The target is a BrnT family toxin from Dyadobacter.

Target sequence: MIEFEWDQNNIKHVCDDYPERGNTVFGVESVFYDPDFLVTSKRLIRGELRYYAVGVNSLEMVKAVVYTISGTKVRPISCWPANKQTKRYYYENRKN

Starting nanobody binder, numbered sequentially along the chain: EVQLVESGGGLVQAGGSLRLSCVASGITIRNLLMAWYRQPPGNERDWVATIFREAITYADSVKGRFTVSRDNAKNTLYLQMNSLEPEDTATYYCWDSYNKIWGQGTLVTVSS

Modelled complex:
Amino acid sequence: MIEFEWDQNNIKHVCDDYPERGNTVFGVESVFYDPDFLVTSKRLIRGELRYYAVGVNSLEMVKAVVYTISGTKVRPISCWPANKQTKRYYYENRKN
Amino acid sequence: EVQLVESGGGLVQAGGSLRLSCVASGITIRNLLMAWYRQPPGNERDWVATIFREAITYADSVKGRFTVSRDNAKNTLYLQMNSLEPEDTATYYCWDSYNKIWGQGTLVTVSS
Repeated sequence: MIEFEWDQNNIKHVCDDYPERGNTVFGVESVFYDPDFLVTSKRLIRGELRYYAVGVNSLEMVKAVVYTISGTKVRPISCWPANKQTKRYYYENRKN
Repeated sequence: EVQLVESGGGLVQAGGSLRLSCVASGITIRNLLMAWYRQPPGNERDWVATIFREAITYADSVKGRFTVSRDNAKNTLYLQMNSLEPEDTATYYCWDSYNKIWGQGTLVTVSS
């Protein structure tokens, strides 16, 4: 089971600030269990390496996520519905 | 039965290199968050590095000298250690976050 790092700041940004996205902590975490989860890029932001990825959540909705690794925990930073191009990229580049 | 078995430890002179292996059985490691830890003699285990898919992060003390990699076909996690220093002397463990299990460890001794 993957351990996640959640605090007041990232819960607010990921879940609360964008209620139209319908993100819950559990729903966001489920994206990281997608066996076809695909890292698309990485960026160094304020000394922190952030990973951009695409995967499906427990409801089989394709999501884009931004996250970092803190020690041995995954820290979600953002999650939103994948656009048409990102979905295409995901399905064309799956490993299964 | 899930098992992790580390190997590749030994005695090496300062400035030298070693590659450690962690062979997993009973579980496929491709999508797991896995980590390397080390326990210096008489001290607690210290986190060394984490891999989760393509994401890899290192403790500051080893950044630039150590490299983690994974061979999914061999179900094996590697730790390449370069520019070794006496302070790197420790028993090195791999760790599986999913099952919360440790390997038995492999001893690395760096002589000055």

All structures and effects on binding described here are computed predictions, and none has been measured.

## Candidate 1: F52->M/E54->V/W95->Y

In the binder's CDR2, F52 rests against the target's hydrophobic I2, F32, I69 and V74, and E54 touches target V39. In CDR3, W95 lies against target T72. For this mutant, predicted binding is greatly diminished.

The model finds no reliable bound arrangement. Trading the rigid ring at 52 for a flexible methionine may be costly, but the effects cannot be separated. The starting binder remains the best design so far.

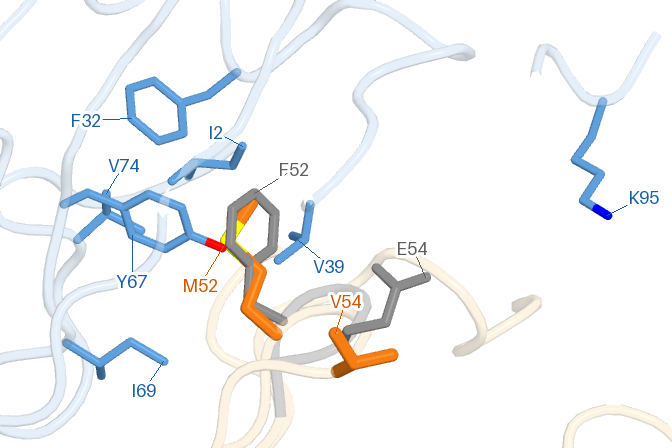
F52->M and E54->V near target I2, F32, V39, I69 and V74, with old side chains gray, new ones orange and target residues blue. The close-ups each come from a single predicted structure, whose polar contacts are dashed; some don't hold up in repeat predictions, and the text doesn't count them.

## Candidate 2: T50->I/S97->G/Y98->D

Binder T50, in CDR2, touches target I69 and hydrogen-bonds to the backbone of target G71. In CDR3, S97 grazes target M1, while Y98 leans on M1 and pairs with it backbone to backbone. Modelled with the target, this variant is seemingly a far weaker binder.

No dependable pose emerges, and the edits are dropped. Isoleucine lacks threonine's hydroxyl, and aspartate puts a charge beside a greasy methionine. Either could contribute.

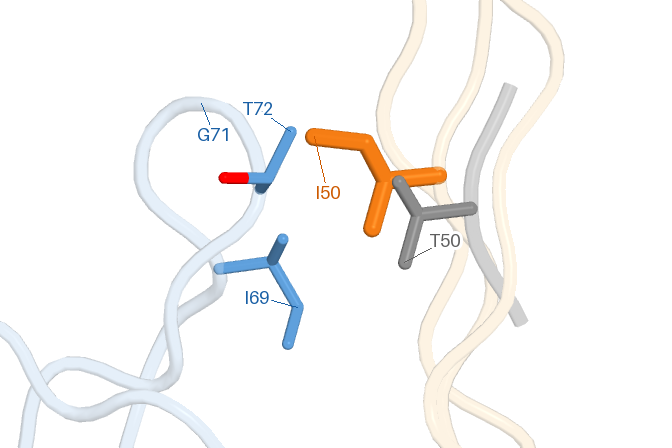
T50->I beside target I69, G71 and T72.

## Candidate 3: L33->W/F52->Y/E54->H

Binder L33, in CDR1, touches target T72, while F52 occupies the hydrophobic patch and E54 meets target V39. Together, the edits are predicted to reduce affinity sharply.

The complex cannot be modelled with confidence, so none is kept. Tryptophan is much larger than leucine, and tyrosine adds a hydroxyl among nonpolar neighbours, so crowding is one possible cause.

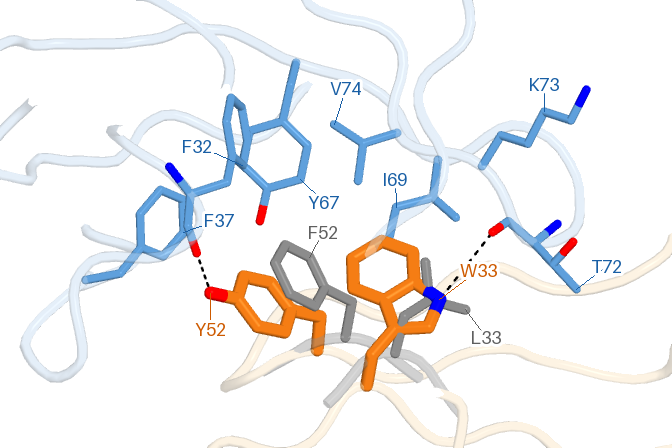
F52->Y and L33->W near target F32, F37, Y67, I69, T72 and V74.

## Candidate 4: I56->E/Y98->N

Binder I56, in CDR2, hydrogen-bonds through its backbone to target Y51, and Y98 holds target M1 by both packing and backbone pairing. With these edits, the binder's predicted grip tightens.

E56 and N98 preserve both backbone bonds. N98 gives up the packing against M1 but adds a hydrogen bond to its backbone. That bond may help, as may replacing an isoleucine that does no evident packing with a water-friendly glutamate. Both edits enter the best design so far.

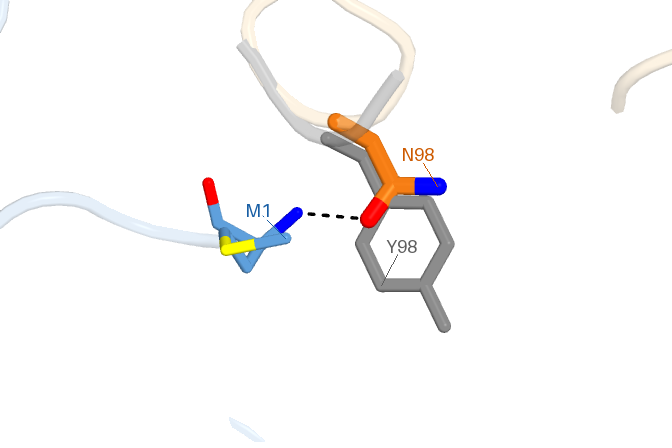
Y98->N beside target M1.

## Candidate 5: R53->L

Binder R53, in CDR2, hydrogen-bonds to the backbone of target F32 and D34 and lies against target F37. In the model, R53->L appears to impair binding severely.

Leucine still touches F37 but makes neither hydrogen bond. A purely hydrocarbon side chain probably suits this spot poorly because polar backbone groups lie beside the aromatic ring. R53 stays.

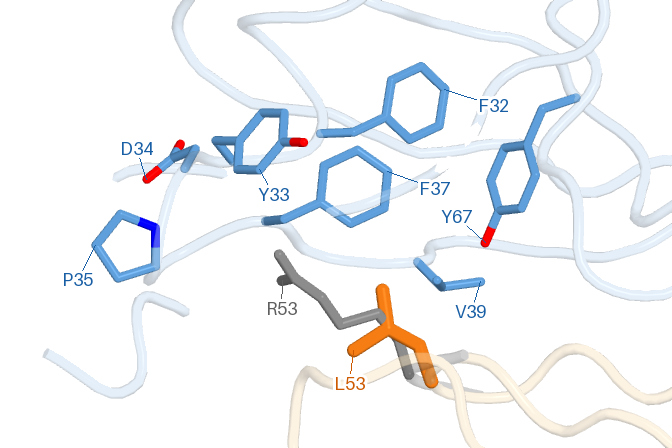
R53->L near target F32, D34, P35 and F37.

## Candidate 6: T57->V/S97->G/N98->W

Binder T57, in CDR2, contacts target I69. S97 only brushes target M1, and N98 hydrogen-bonds to the M1 backbone. The prediction: essentially no change in binding.

V57 still meets I69, and G97 remains marginal. W98 keeps the backbone pairing and spreads over target M1, I2 and Y33. Elsewhere, binder A55 leaves target I69, E56 loses its bond to target Y51, and K100 trades its salt bridge with target E3 for packing there and a bond to the M1 backbone. Gains and losses may cancel, and the edits are not kept.

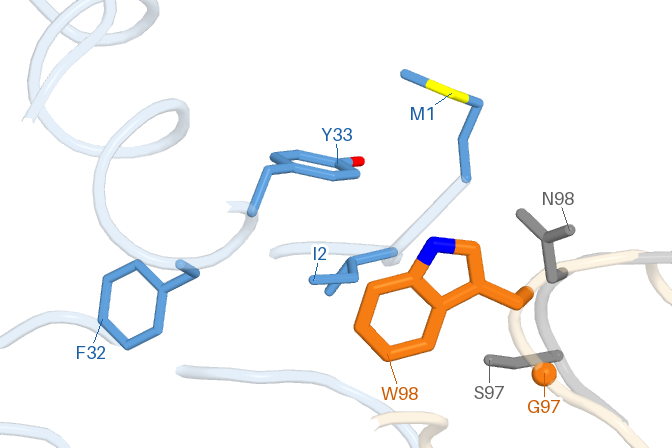
N98->W and S97->G near target M1, I2, F32 and Y33.

## Candidate 7: T50->N

Binder T50 combines contact with target I69 and a hydrogen bond to the target's G71 backbone. In this single mutant, computed binding is greatly diminished.

No convincing pose is found, and T50 stays. Asparagine is polar but differently shaped, while the isoleucine of candidate 2 is branched but nonpolar. The site seems to need threonine's compact combination of methyl and hydroxyl.

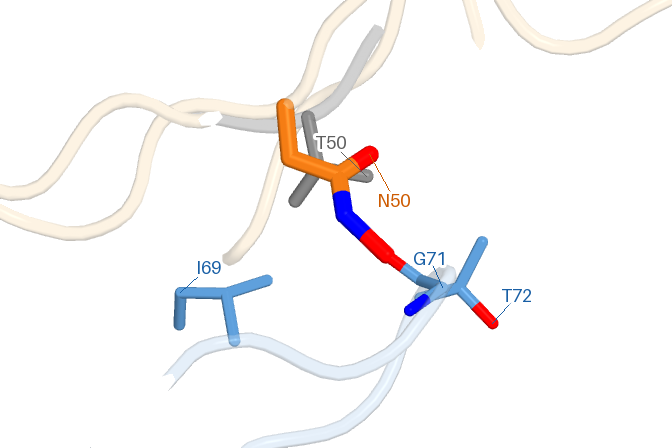
T50->N beside target I69, G71 and T72.

## Candidate 8: A55->T/E56->L

Binder A55, in CDR2, nestles against target Y51 and I69, and E56 bonds to Y51 through its backbone. The modelled variant is seemingly a weaker binder.

T55 keeps alanine's contacts and also touches and hydrogen-bonds to target Y67, while L56 retains the backbone bond. These contacts do not explain the decline. Threonine's bulk or a greasy side chain at 56 may be responsible, and both edits are set aside.

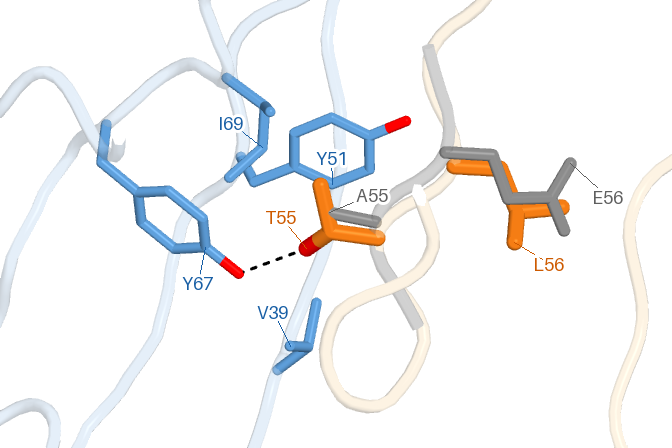
A55->T and E56->L near target V39, Y51, Y67 and I69.

## Candidate 9: A55->S

Binder A55, between target Y51 and I69, now changes alone. A55->S is predicted to enhance affinity greatly.

Serine leaves I69, sits against target Y51 and Y67, and hydrogen-bonds to Y67. Binder F52 also shifts from target I69 and V74 toward F37. Threonine made a bond to Y67 too, so the advantage plausibly comes from supplying a hydroxyl with little bulk, although the accompanying edit at 56 clouds that comparison. S55 joins the best design so far.

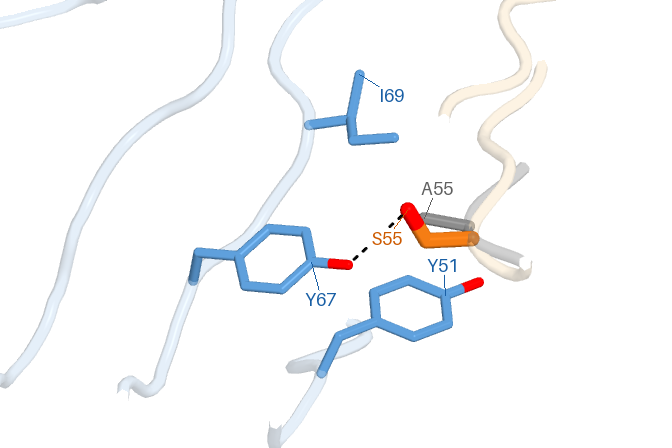
A55->S among target Y51, Y67 and I69.

## Candidate 10: S55->A/E56->T

Binder S55 hydrogen-bonds to target Y67, and the E56 backbone bonds to target Y51. Altering both loosens the binder's predicted grip.

T56 keeps the backbone bond, but A55 loses Y67 and returns to target I69. Binder F52 slides from target F37 and Y67 back to I69 and V74. This largely reverses candidate 9, so losing the serine is the likely cause. S55 and E56 are retained.

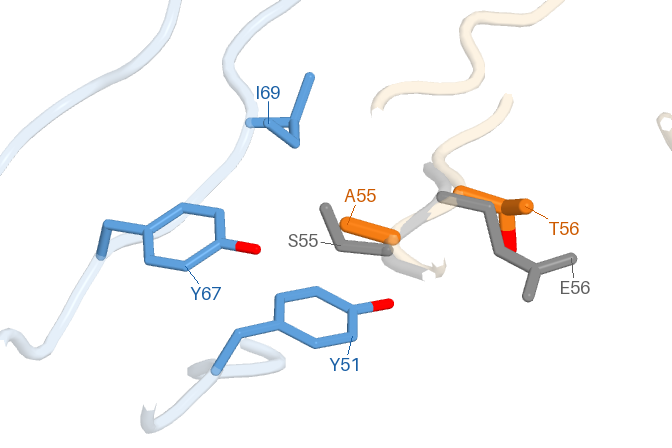
S55->A and E56->T near target Y51, Y67 and I69.

## Candidate 11: S97->A

Binder S97 has only a glancing contact with target M1. S97->A appears to have almost no effect on computed binding.

Alanine is just as peripheral. Binder L33 gains contact with target I2, while W95 leaves target T72 and N98 loses its extra bond to the M1 backbone. The hydroxyl at 97 seems dispensable, but the best design so far is unchanged.

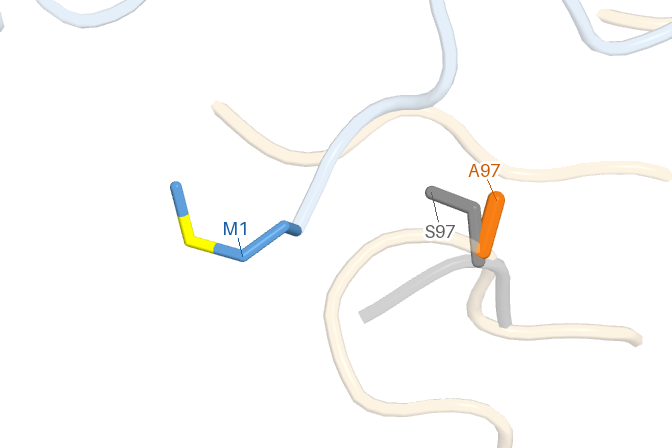
S97->A beside target M1.

## Candidate 12: F52->Y/R53->K/K100->Y

Binder F52 now sits among target I2, F32, F37 and Y67. R53 bonds to the backbone of target F32 and D34 and touches F37, while K100, in CDR3, forms a salt bridge with target E3. The prediction: a worse binder.

Y52 keeps the ring's contacts and adds a bond to the F32 backbone. K53 stays on F37 but bonds to the backbone of target P35 instead. Y100 finds no lasting partner, and binder N98 loses its backbone pairing with target M1. Weaker CDR3 attachment may outweigh the new bonds, though no edit is isolated. All are discarded.

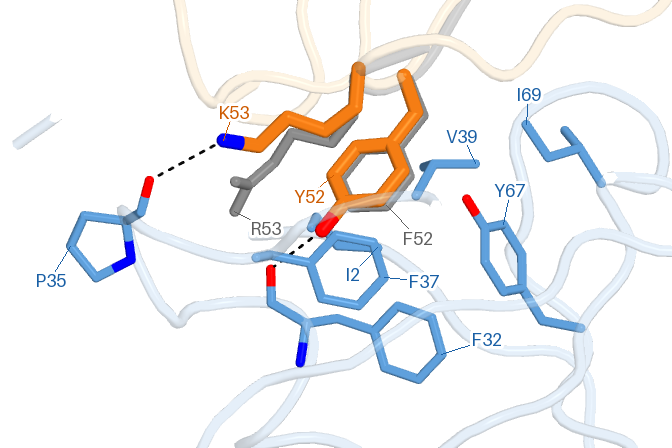
F52->Y and R53->K near target I2, F32, P35, F37 and Y67.

## Candidate 13: F52->S/S97->P

Binder F52 fills the largely aromatic patch on the target, and S97 skims target M1. For this mutant, binding is predicted to be greatly diminished.

The model cannot place the binder reliably. Serine would leave the patch mostly empty, and proline could distort CDR3 next to its backbone pairing with M1. Neither is kept.

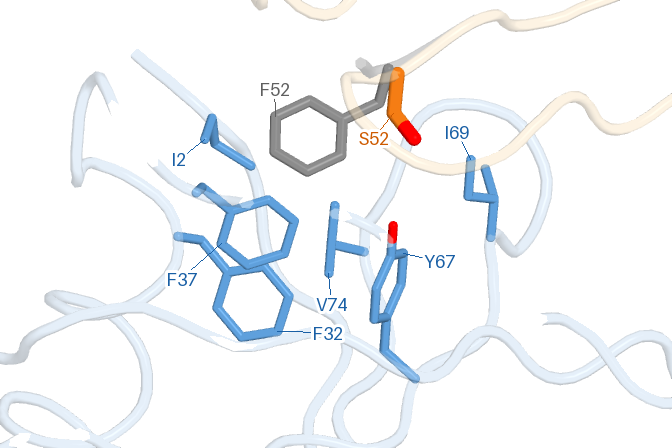
F52->S, with the variant overlaid on the earlier design's pose, near target I2, F32, F37 and Y67.

## Candidate 14: E56->D/S97->K

Binder E56 holds target Y51 through its backbone, and S97 lies at the fringe of target M1. In the modelled complex, this variant is seemingly a weaker binder.

D56 keeps the backbone bond and adds another hydrogen bond to Y51. K97 forms a salt bridge with target E3, but binder K100 loses its own, so the bridge merely changes hands. The contacts leave the decline unexplained, and the edits are dropped.

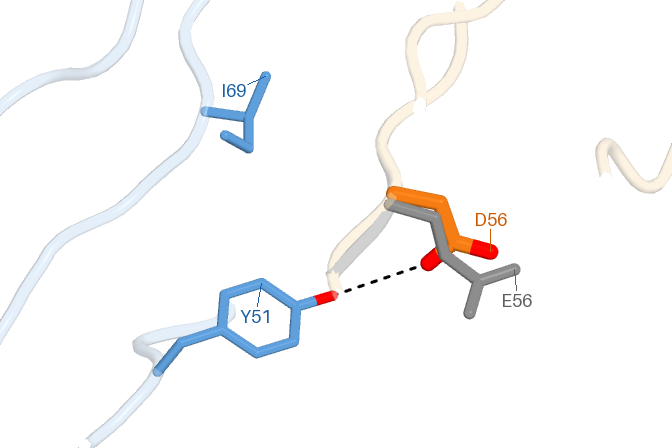
E56->D near target Y51 and I69.

## Candidate 15: L33->I/F52->N

Binder L33 touches target T72, and F52 lies against target I2, F32, F37 and Y67. This pair of edits is expected to reduce affinity sharply.

No trustworthy pose results. A small polar amide is probably a poor substitute for a ring on this hydrophobic surface, though isoleucine's different branching may also matter. L33 and F52 stay.

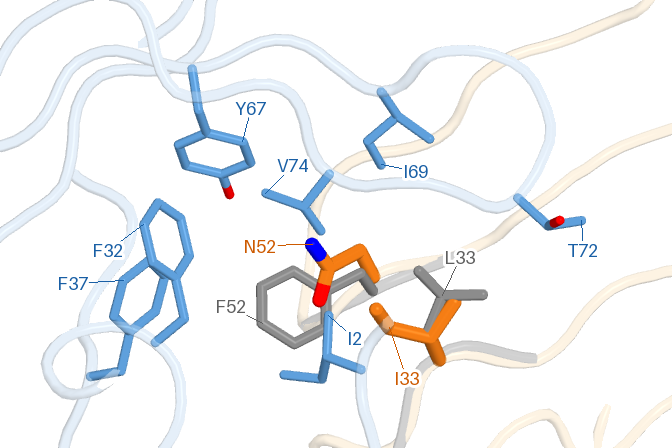
F52->N and L33->I, with the variant overlaid on the earlier design's pose, near target I2, F32, F37, Y67 and T72.

## Candidate 16: R30->E/R53->H/S97->A

Binder R30, in CDR1, has no stable partner, and in the starting model it lies near the like-charged target K95. R53 contacts target F37 and the backbone of F32 and D34, while S97 grazes target M1. The edits tighten the binder's predicted grip.

E30 rests against K95 and forms a salt bridge with it. H53 keeps F37 without arginine's hydrogen bonds, so those bonds are not essential here, and its polar ring may suit the spot better than leucine. A97 remains marginal. Binder N31 gains packing with target P35, and L33 and N98 with target I2, while K100 loses its bridge to target E3 and N98 its extra bond to M1.

The charge reversal is an attractive explanation, but it is not tested alone. All three edits enter the best design so far.

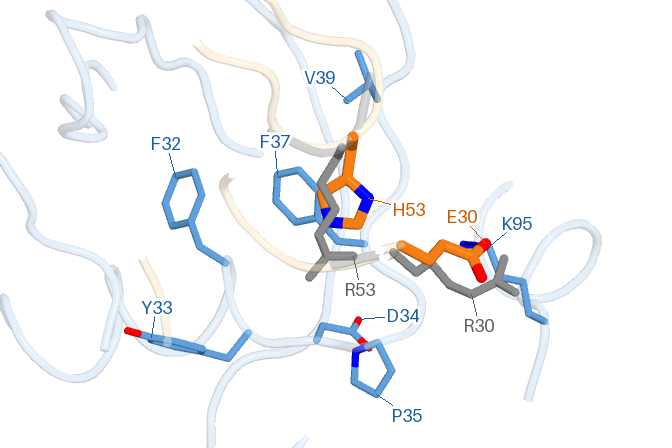
R53->H and R30->E near target F32, D34, P35, F37 and K95.

## Candidate 17: N31->Y/E54->Y/N98->D

Binder N31, in CDR1, touches target P35 and hydrogen-bonds to its backbone. E54 contacts target V39, and N98 pairs with the target's M1 backbone and touches I2. These edits appear to impair predicted binding severely.

Y31 loses the hydrogen bond and only skims P35, and Y54 scarcely reaches target V39 and Y51. D98 keeps the backbone pairing but leaves I2, as does binder L33. Binder K100 regains its bridge to target E3 while losing a bond to M1. The loss probably reflects several weakened contacts, and none of the edits is kept.

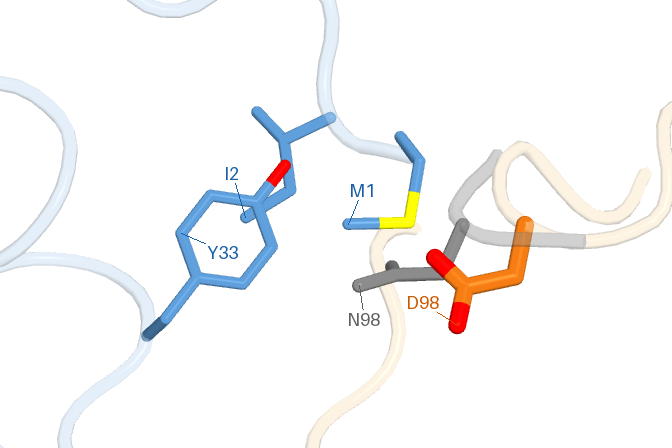
N98->D near target M1, I2 and Y33.

## Candidate 18: E30->R/S55->A

Binder E30 forms a salt bridge with target K95, and S55 hydrogen-bonds to target Y67. The computed result of reverting both: a worse binder.

R30 has no lasting contact, and A55 touches only target Y51. Binder F52 again moves from Y67 toward target I69. The result fits a role for both polar interactions without apportioning it, and the reversions are rejected.

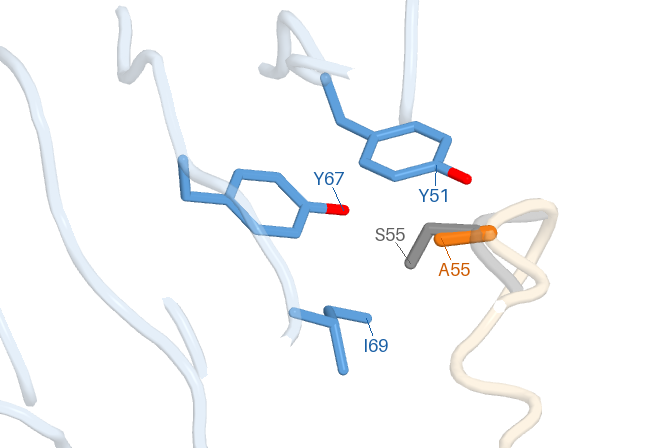
S55->A among target Y51, Y67 and I69.

## What this target wants from a binder

The best design overall is candidate 16, which carries R30->E/R53->H/A55->S/I56->E/S97->A/Y98->N. It has a confidently modelled interface and is predicted to bind far better than the starting binder.

Final sequence: EVQLVESGGGLVQAGGSLRLSCVASGITIENLLMAWYRQPPGNERDWVATIFHESETYADSVKGRFTVSRDNAKNTLYLQMNSLEPEDTATYYCWDANNKIWGQGTLVTVSS

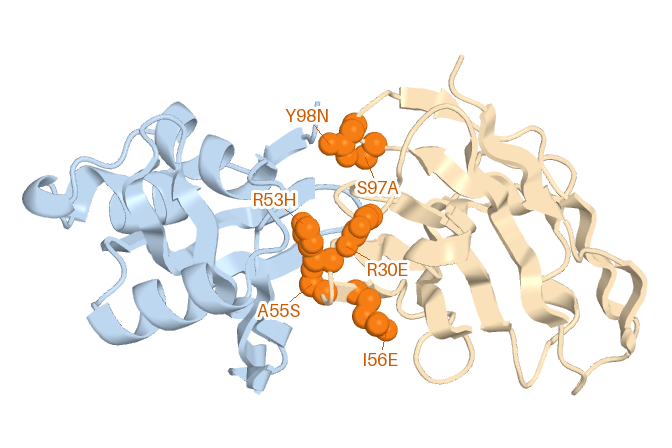
The whole final complex, with the target pale blue, the binder pale orange and side chains that differ from the start as orange spheres.

The predictions favor an interface centred on the binder's CDR2. They favor threonine at 50 for target I69 and the G71 backbone, phenylalanine at 52 for target I2, F32, F37 and Y67, and serine at 55 to hydrogen-bond to Y67. The evidence for 50 and 55 includes single edits, whereas 52 only ever changes alongside other positions. At 53, histidine or arginine can lie against target F37 while offering polarity. At 56, the backbone bonds to target Y51, and glutamate is the side chain carried forward.

Around this core, the predictions favor glutamate at binder 30 opposite target K95, asparagine at 31 against target P35, and leucine at 33 against target I2 and T72. Binder 98 pairs with the backbone of target M1 and accommodates asparagine, tyrosine or tryptophan. Serine and alanine serve about equally at 97, and the salt bridge to target E3 appears optional.

The clearest edits to avoid are asparagine at binder 50 and leucine at 53. Nonaromatic residues at 52, replacements for E54 and aspartate at 98 occur only in combinations predicted to bind far worse, so they also warrant caution. Throughout, the predictions favor side chains matched to the local shape and polarity, and extra contacts alone do not ensure a gain.